# Mutating a nanobody against an Acidisoma DUF1636 protein

The target is a DUF1636 domain-containing protein from Acidisoma.

Target sequence: MANDVTPQTNLHICITCGHPDEPRPGLTLHDLVASLMTEDEPFTLRAVKCLARCGEGCSLAVTAPGKWGYLLSRLTPDLAADILTYARAYAAHETGALLPSRRPESLRHNVVVGRIPAMETAP

Starting nanobody, numbered sequentially along the chain: QVQLVESGGGLVQAGGSLRLSCAASGSDFRIVAMGWYRQAPGKQRELVAVIYSSGITKYADSVEGRSTISSDNAKNTVYLQLSSLKPEDTAVYYCNANAISGLEVRRRYDYWGQGTQVTVSS

This is the structural model for those sequences.
């Protein structure tokens, strides 16, 4: 009945960043993004336990078959709306390699840790 | 599935105060935000206040300075304290919860209580 096509783009947000006895800013960010999502998002939001950047603020990764994967760090929960905008733009982009000018200003250069070449999809 | 149970509504004189409570229960869900909306006769439902699982809060302009939303995360319960009540605050107040299920979030789910009447008399 409903349009139930699974998006191929994944937005991974690390939820374990922070100290055990402190608020978990990564979980906060994940939940804020979730609270802003609509029914037609072109990506799946995924909680992950570690992206190896926990000492440097919140981190996320975007991936999709056939596209460059990106790892971002030095993020804060107040960027949830910009991250949502970025994930939508990434999903719409042919290769995932958005020029900095195509990202919200908060997500341009000083948060990109690196990128991973596109993986070939299995037949 | 999430069930929401509201309490604390009723009749109060202008200038008075009320505290609304909303408890969420159910299984296989995690609440990422809870809040209160209200609907007066003939008007659209409007946000009153929301609290995110982080503790961040947002308020509608119409109640800013006269309301406080808080939560007891251990009990999945949210409270709305309304003070300096005015007749225009008369409405049915609805608890809302935004929830997700599992580690693969395709969408959020919205759950609503049955509503509790708040009537402010002069």
């Amino acid at each position: 009945m409903a349009n139930d096509v699974t998006p191929q783009t994944n937005l991974h947000i690390c939820i374990t960043c922070g100290h055990p006895d402190e608020p978990r800013p990564g979980l906060t960010l994940h939940d804020l993004v979730a609270s802003l999502m609509t029914e037609d998002e072109p990506f799946t939001l995924r909680a992950v336990k570690c992206l190896a950047r926990c000492g440097e603020g919140c981190s996320l990764a975007v991936t999709a078959p056939g596209k460059w994967g990106y790892l971002l760090s030095r993020l804060t929960p107040d960027l949830a709306a910009d991250i949502l905008t970025y994930a939508r733009a990434y999903a719409a982009h042919e290769t995932g390699a958005l020029l900095p000018s195509r990202r919200p200003e908060s997500l341009r250069h000083n948060v990109v840790v690196g990128r991973i070449p596109a993986m070939e999809t299995a037949p | 599935q999430v069930q929401l149970v509201e309490s604390g509504g009723g009749l109060v004189q202008a200038g008075g105060s009320l505290r609304l409570s909303c408890a969420a229960s159910g299984s296989d869900f995690r609440i990422v935000a809870m809040g209160w909306y209200r609907q007066a006769p003939g008007k659209q439902r409007e946000l009153v206040a929301v609290i995110y699982s982080s503790g961040i809060t947002k308020y509608a302009d119409s109640v800013e300075g006269r309301s406080t939303i808080s939560s007891d995360n251990a009990k999945n319960t949210v409270y709305l304290q309304l003070s300096s009540l005015k007749p225009e605050d008369t409405a049915v107040y609805y608890c809302n919860a935004n929830a997700i299920s599992g580690l693969e979030v395709r969408r959020r789910y919205d759950y609503w209580g049955q509503g509790t009447q708040v009537t402010v008399s002069s």

All structures and changes in binding described here were predicted by computer, not measured.

## 1. V32I/R108E

The V32I/R108E mutant was expected to be a weaker binder than the starting nanobody. Originally, Val32 in CDR1 lay against Asp31 and Ser35 of a target helix, while Arg108 in CDR3 hydrogen-bonded to the Ser35 backbone. The mutant could not be placed reliably on the target. Glutamate cannot donate arginine's hydrogen bond, and isoleucine needs more room than valine, so either mutation could have been responsible. Neither was kept.

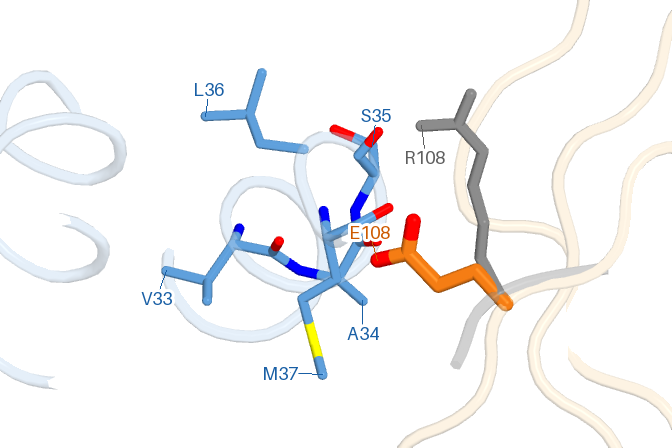
R108E laid onto the earlier design's pose near target Ala34 to Met37, with the old side chain gray, the new one orange and target residues blue. Only one of the repeated predictions is pictured each time, with dashes for its possible hydrogen bonds; the description keeps to bonds found in a majority of the models.

## 2. S54G/R108K

With S54G/R108K, the modelled interaction got much stronger. In CDR2, Ser54 had rested on target Thr28, which glycine only grazed. Lys108 retained the positive charge and the contact with Ser35, giving up the backbone hydrogen bond but reaching target Met37. The binder's Ser53 also settled against target Asp31. Glycine's flexibility or lysine's slimmer tip may have eased the fit, although this pair could not separate the two. The mutant became the current lead.

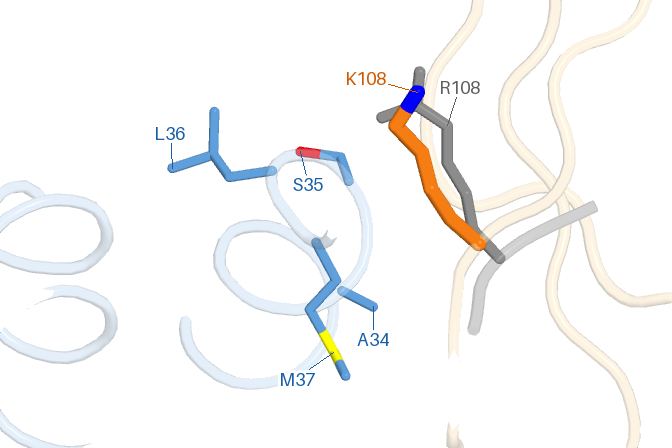
R108K beside target Ala34, Ser35, Leu36 and Met37.

## 3. R106T

R106T left predicted binding about the same. Arg106 in CDR3 had hydrogen-bonded to the backbone of target Val5 and touched Thr6, Pro7 and Thr44. The shorter threonine kept only Thr44, while the binder's Ile56 picked up target Pro77. Reaching the target's N-terminal segment therefore seemed dispensable. The current lead kept Arg106.

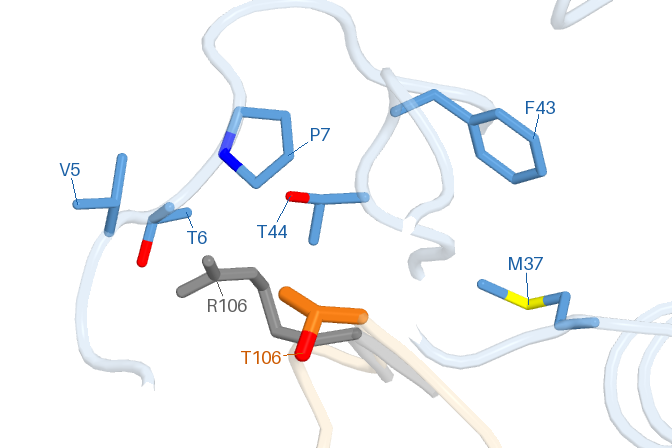
R106T with target Val5, Thr6, Pro7 and Thr44.

## 4. Y52D

Y52D gave a far poorer predicted binder and was discarded. The CDR2 tyrosine had covered Leu32 and Ser35 on the target helix, whereas aspartate scarcely reached them. The binder also lost the hydrogen bond from Ser53 to Asp31 and the contact from Arg107 to Glu39, despite new contacts with target Leu27 and Ala47. A small, charged side chain probably made a poor cover for leucine, particularly near the acidic Asp31.

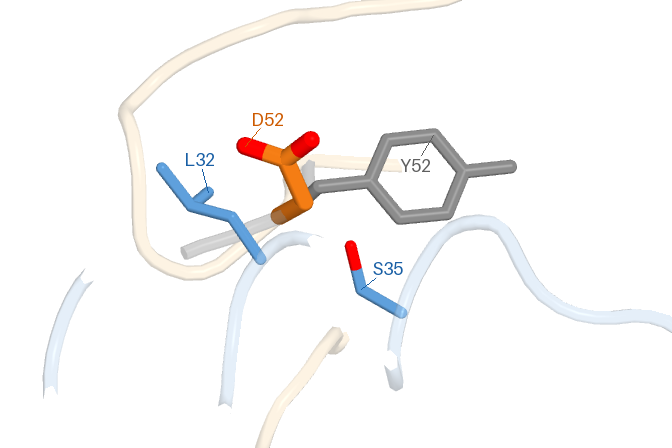
Y52D near target Leu32 and Ser35, with the old binder laid onto the new pose.

## 5. I100Y

The CDR3 mutation I100Y was expected to hurt binding severely. Ile100 had only brushed His30 and Ala34 of the target helix, and with tyrosine no dependable binding arrangement emerged. Such light contacts did not explain the loss, though there may have been too little space for an aromatic ring. Ile100 stayed.

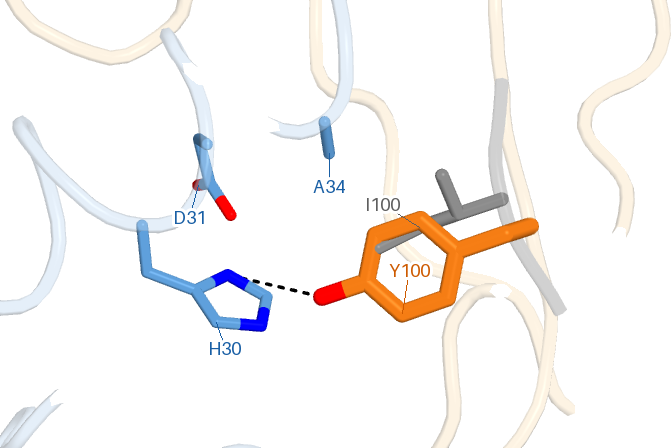
I100Y next to target His30, Asp31 and Ala34.

## 6. N98L

N98L, near the start of CDR3, weakened the modelled interaction. Leucine touched target Ser35 just as asparagine had, but the surrounding contacts shifted. The binder's Ser53 lost its hydrogen bond to Asp31, Val105 left Met37 and Arg107 left Glu39. Gains elsewhere, including a backbone hydrogen bond from Leu103 to target Ala47, apparently did not compensate. A nonpolar side chain may have suited this polar spot poorly, and it was not adopted.

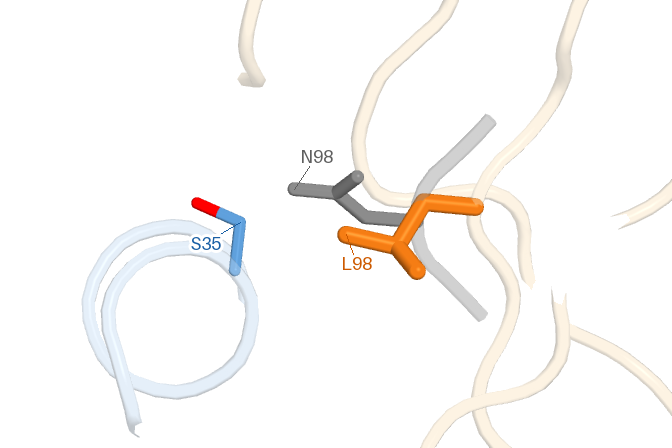
N98L facing target Ser35.

## 7. N98R

N98R was a better predicted binder than the current lead. Arginine preserved asparagine's contact with target Ser35 and added a hydrogen bond to its backbone. Carbonyl groups near the end of a helix often lack partners within it, and arginine's long, positively charged side chain is well suited to reach one. That bond plausibly explained the gain. The current lead now carried S54G/N98R/R108K.

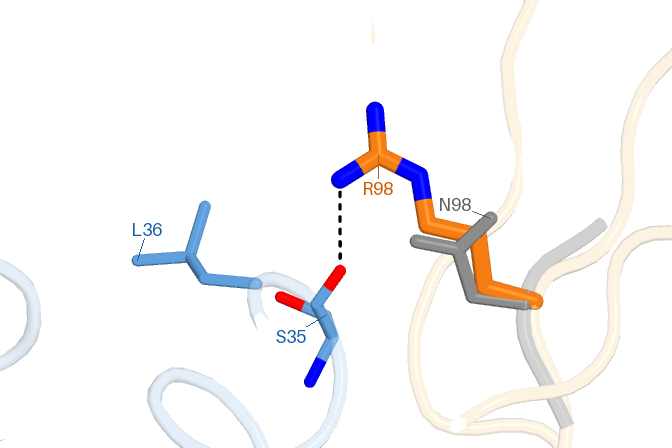
N98R alongside target Ser35 and Leu36.

## 8. Y52F

Predicted binding was essentially unchanged by Y52F. Phenylalanine lay against target Leu32 and Ser35 as tyrosine had. Together with the aspartate result, this suggested that the ring did the useful work and the hydroxyl added little. Tyr52 remained in the current lead.

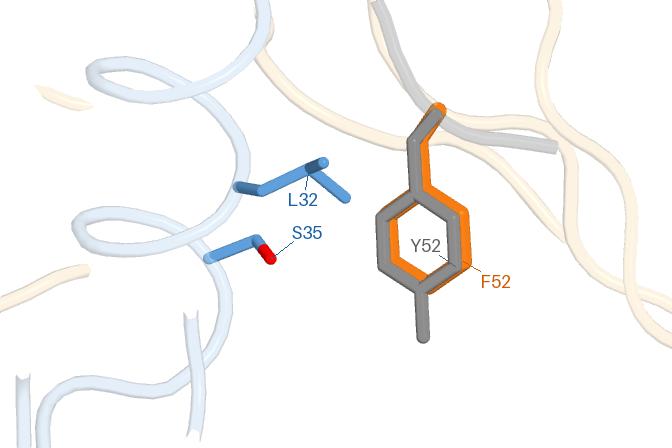
Y52F with target Leu32 and Ser35.

## 9. A33H/R107H

The A33H/R107H mutant was expected to be a much weaker binder. In CDR1, Ala33 had hardly met target Ser35, whereas histidine hydrogen-bonded to it. In CDR3, Arg107 had formed a salt bridge with Glu39 in a target loop, but the shorter, mostly neutral histidine held no lasting contact. The binder's Arg98 gained hydrogen bonds to the Ala34 and Met37 backbones, while Lys108 left Ser35.

The lost salt bridge, crowding around Ser35, or both could have outweighed the added hydrogen bonds. Both mutations were dropped.

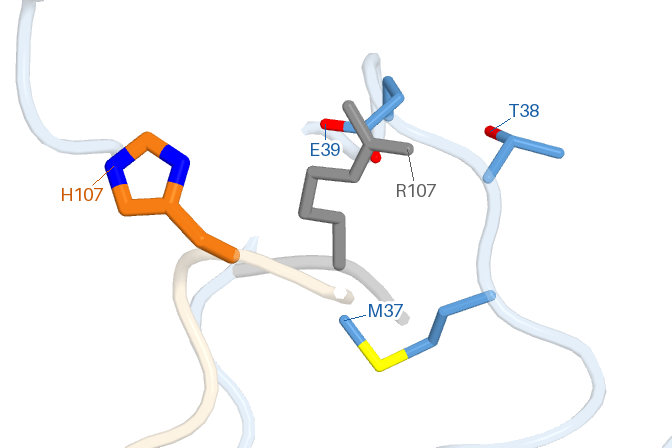
R107H near target Met37, Thr38 and Glu39.

## 10. V32F/S53D

The modelled interaction got far weaker with V32F/S53D. In the current lead, both positions met target Asp31, Val32 by resting against it and Ser53 through a hydrogen bond. The mutant had no trustworthy placement. Phenylalanine may have been too bulky, and aspartate would have put one negative charge beside another, but their effects could not be separated. The current lead stood.

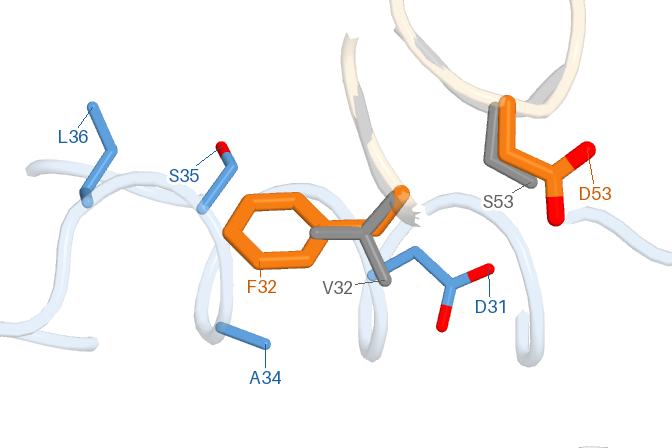
V32F/S53D laid onto the earlier design's pose, with target Asp31, Ala34, Ser35 and Leu36.

## 11. S53Q/K108Y

S53Q/K108Y was a much poorer predicted binder and was set aside. Ser53 had hydrogen-bonded to target Asp31, and Lys108 had lain against Ser35. How the mutant would sit remained uncertain. Glutamine can donate a hydrogen bond but might have been too long here, while tyrosine replaced a flexible, charged chain with a rigid ring. Either could have disturbed the fit along the helix.

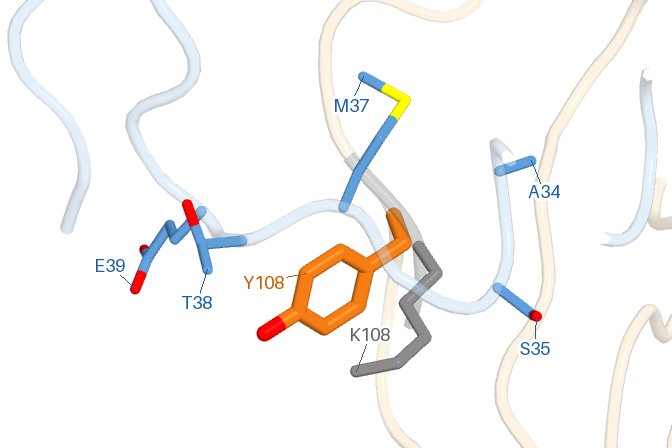
K108Y beside target Ala34, Ser35 and Met37 to Glu39.

## 12. V32R/R106F

Combining V32R and R106F was expected to hurt greatly. Val32 had fitted against target Asp31 and Ser35, while Arg106 now only skimmed residues such as Pro7, Met37 and Thr44. No convincing complex was obtained, even though arginine might in principle have paired with Asp31. The earlier tolerance of R106T made crowding at position 32 a reasonable suspect, but accepting threonine did not establish that position 106 could take a ring. Neither mutation was retained.

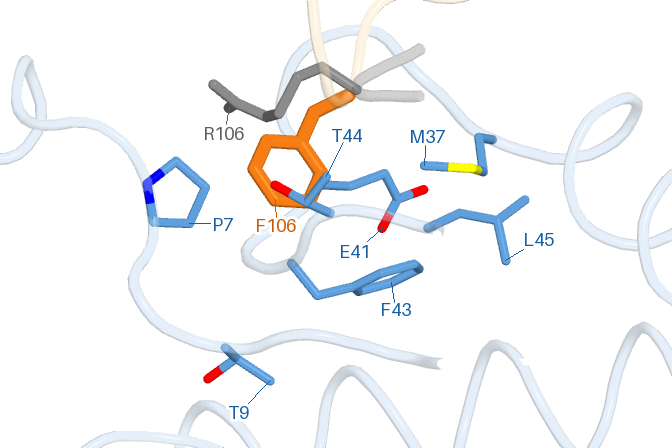
R106F laid onto the earlier design's pose, among target Pro7, Met37, Glu41, Phe43 and Thr44.

## 13. R98V

R98V was expected to be a weaker binder than the current lead. Valine still touched target Ser35, but its side chain could not make arginine's hydrogen bond to the backbone. Asparagine, leucine and valine had all contacted Ser35 without that bond, supporting the inference that it gave arginine the advantage. Arg98 was kept.

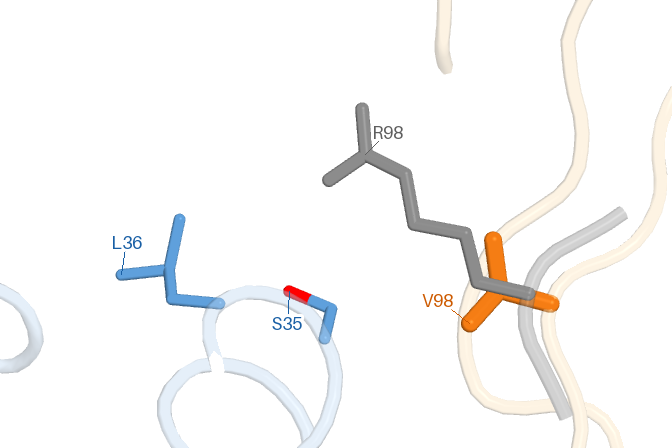
R98V opposite target Ser35 and Leu36.

## 14. L103Y

L103Y made little difference to the modelled interaction. Leu103 in CDR3 had loosely skirted the target strand from Leu45 to Ala47. Tyrosine lay against Ala47 and formed a backbone-to-backbone hydrogen bond with it. That bond did not require tyrosine, since leucine had made it in the starting design. The closer contact brought no evident benefit, and Leu103 stayed.

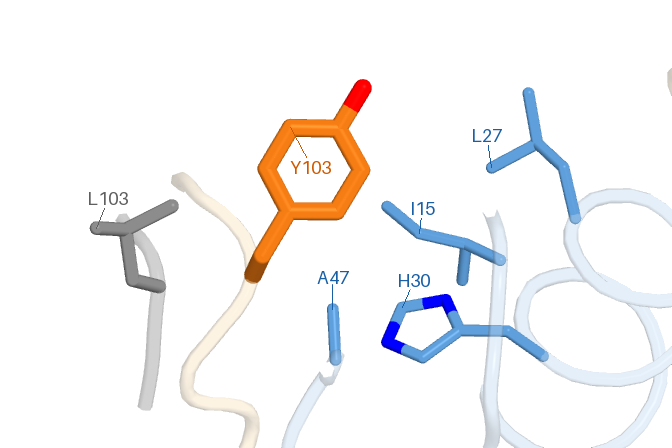
L103Y with target Ile15, Leu27, His30 and Ala47.

## 15. L103Y/K108R

L103Y/K108R gave a poorer predicted binder. Tyr103 made the same contacts with target Ala47 as before. Where Lys108 had simply touched Ser35, arginine also hydrogen-bonded to the Ser35 and Met37 backbones. Because L103Y alone was neutral, the loss pointed to K108R, at least in this background. The added bonds did not explain it, though arginine's broader tip might have competed with the binder's Arg98 around Ser35. The current lead was unchanged.

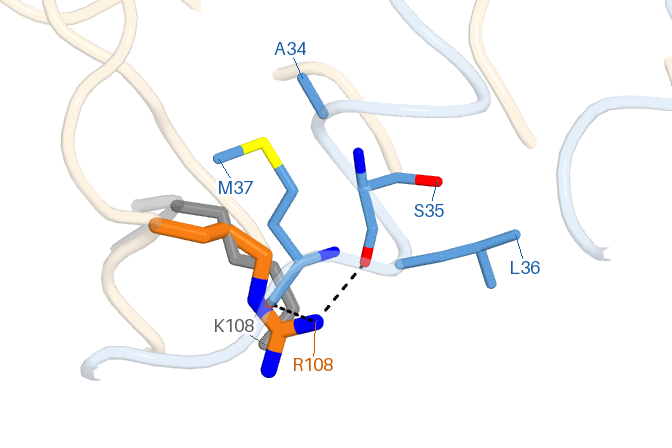
K108R next to target Ala34, Ser35, Leu36 and Met37.

## 16. V32I

On its own, V32I made the modelled interaction much weaker. Isoleucine retained valine's contacts with target Asp31 and Ser35 and added Ala34. However, the binder's Arg98 lost both its contact and its hydrogen bond with Ser35, and Val105 left Met37. New contacts with target Leu32, Thr44 and Ala47 did not make up for this. One extra carbon apparently shifted a close fit, consistent with the poor predictions for every mutant enlarged at this position. Val32 was retained.

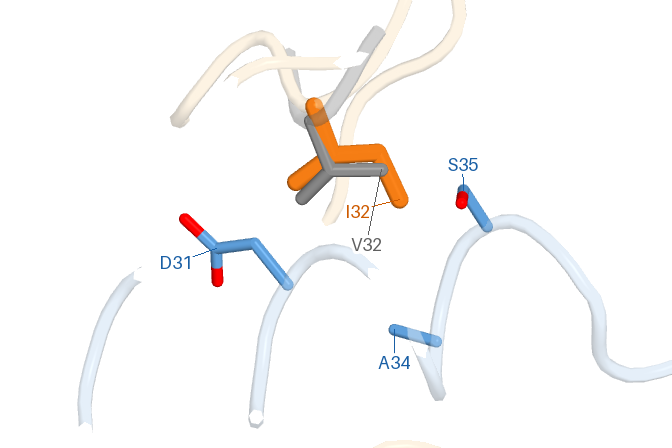
V32I with target Asp31, Ala34 and Ser35.

## What the predictions favor for this target

The best design overall was S54G/N98R/R108K, from mutant 7. It was expected to be a much stronger binder than the starting nanobody, with moderate confidence in its modelled interface.

Final sequence: QVQLVESGGGLVQAGGSLRLSCAASGSDFRIVAMGWYRQAPGKQRELVAVIYSGGITKYADSVEGRSTISSDNAKNTVYLQLSSLKPEDTAVYYCNARAISGLEVRRKYDYWGQGTQVTVSS

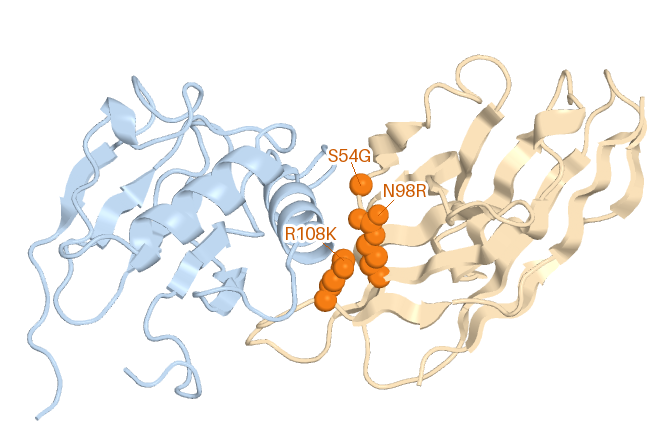
The final complex, with the target pale blue, the binder pale orange and side chains that differ from the start shown as orange spheres.

The predictions favored a close fit along the target helix from Asp31 to Ser35. Target Asp31 took a salt bridge from Arg30 and a hydrogen bond from Ser53. The binder did best with a compact valine at 32, an aromatic ring at 52 over target Leu32, and isoleucine rather than tyrosine at 100 beside Ala34. Around target Ser35, the preferred pair was Arg98, bonded to the backbone, and Lys108. Gly54 accompanied a large predicted gain but was never tested alone.

CDR3 supplied further anchors. Val105 paired with the backbone of target Leu45 and touched Met37, while Glu104 and Arg107 formed salt bridges with target Arg46 and Glu39. Positions 104 and 105 were never varied, and 107 changed only in a pair, so their importance was inferred mainly from contacts. Tyrosine at 103 and threonine at 106 were tolerated.

The predictions argued against extra bulk at 32 or 100, aspartate at 52, nonpolar residues at 98 and, with less certainty, replacing Ser53, Arg107 or Lys108. Added contacts were no guarantee of better predicted binding, especially when existing ones around Asp31 and Ser35 were lost.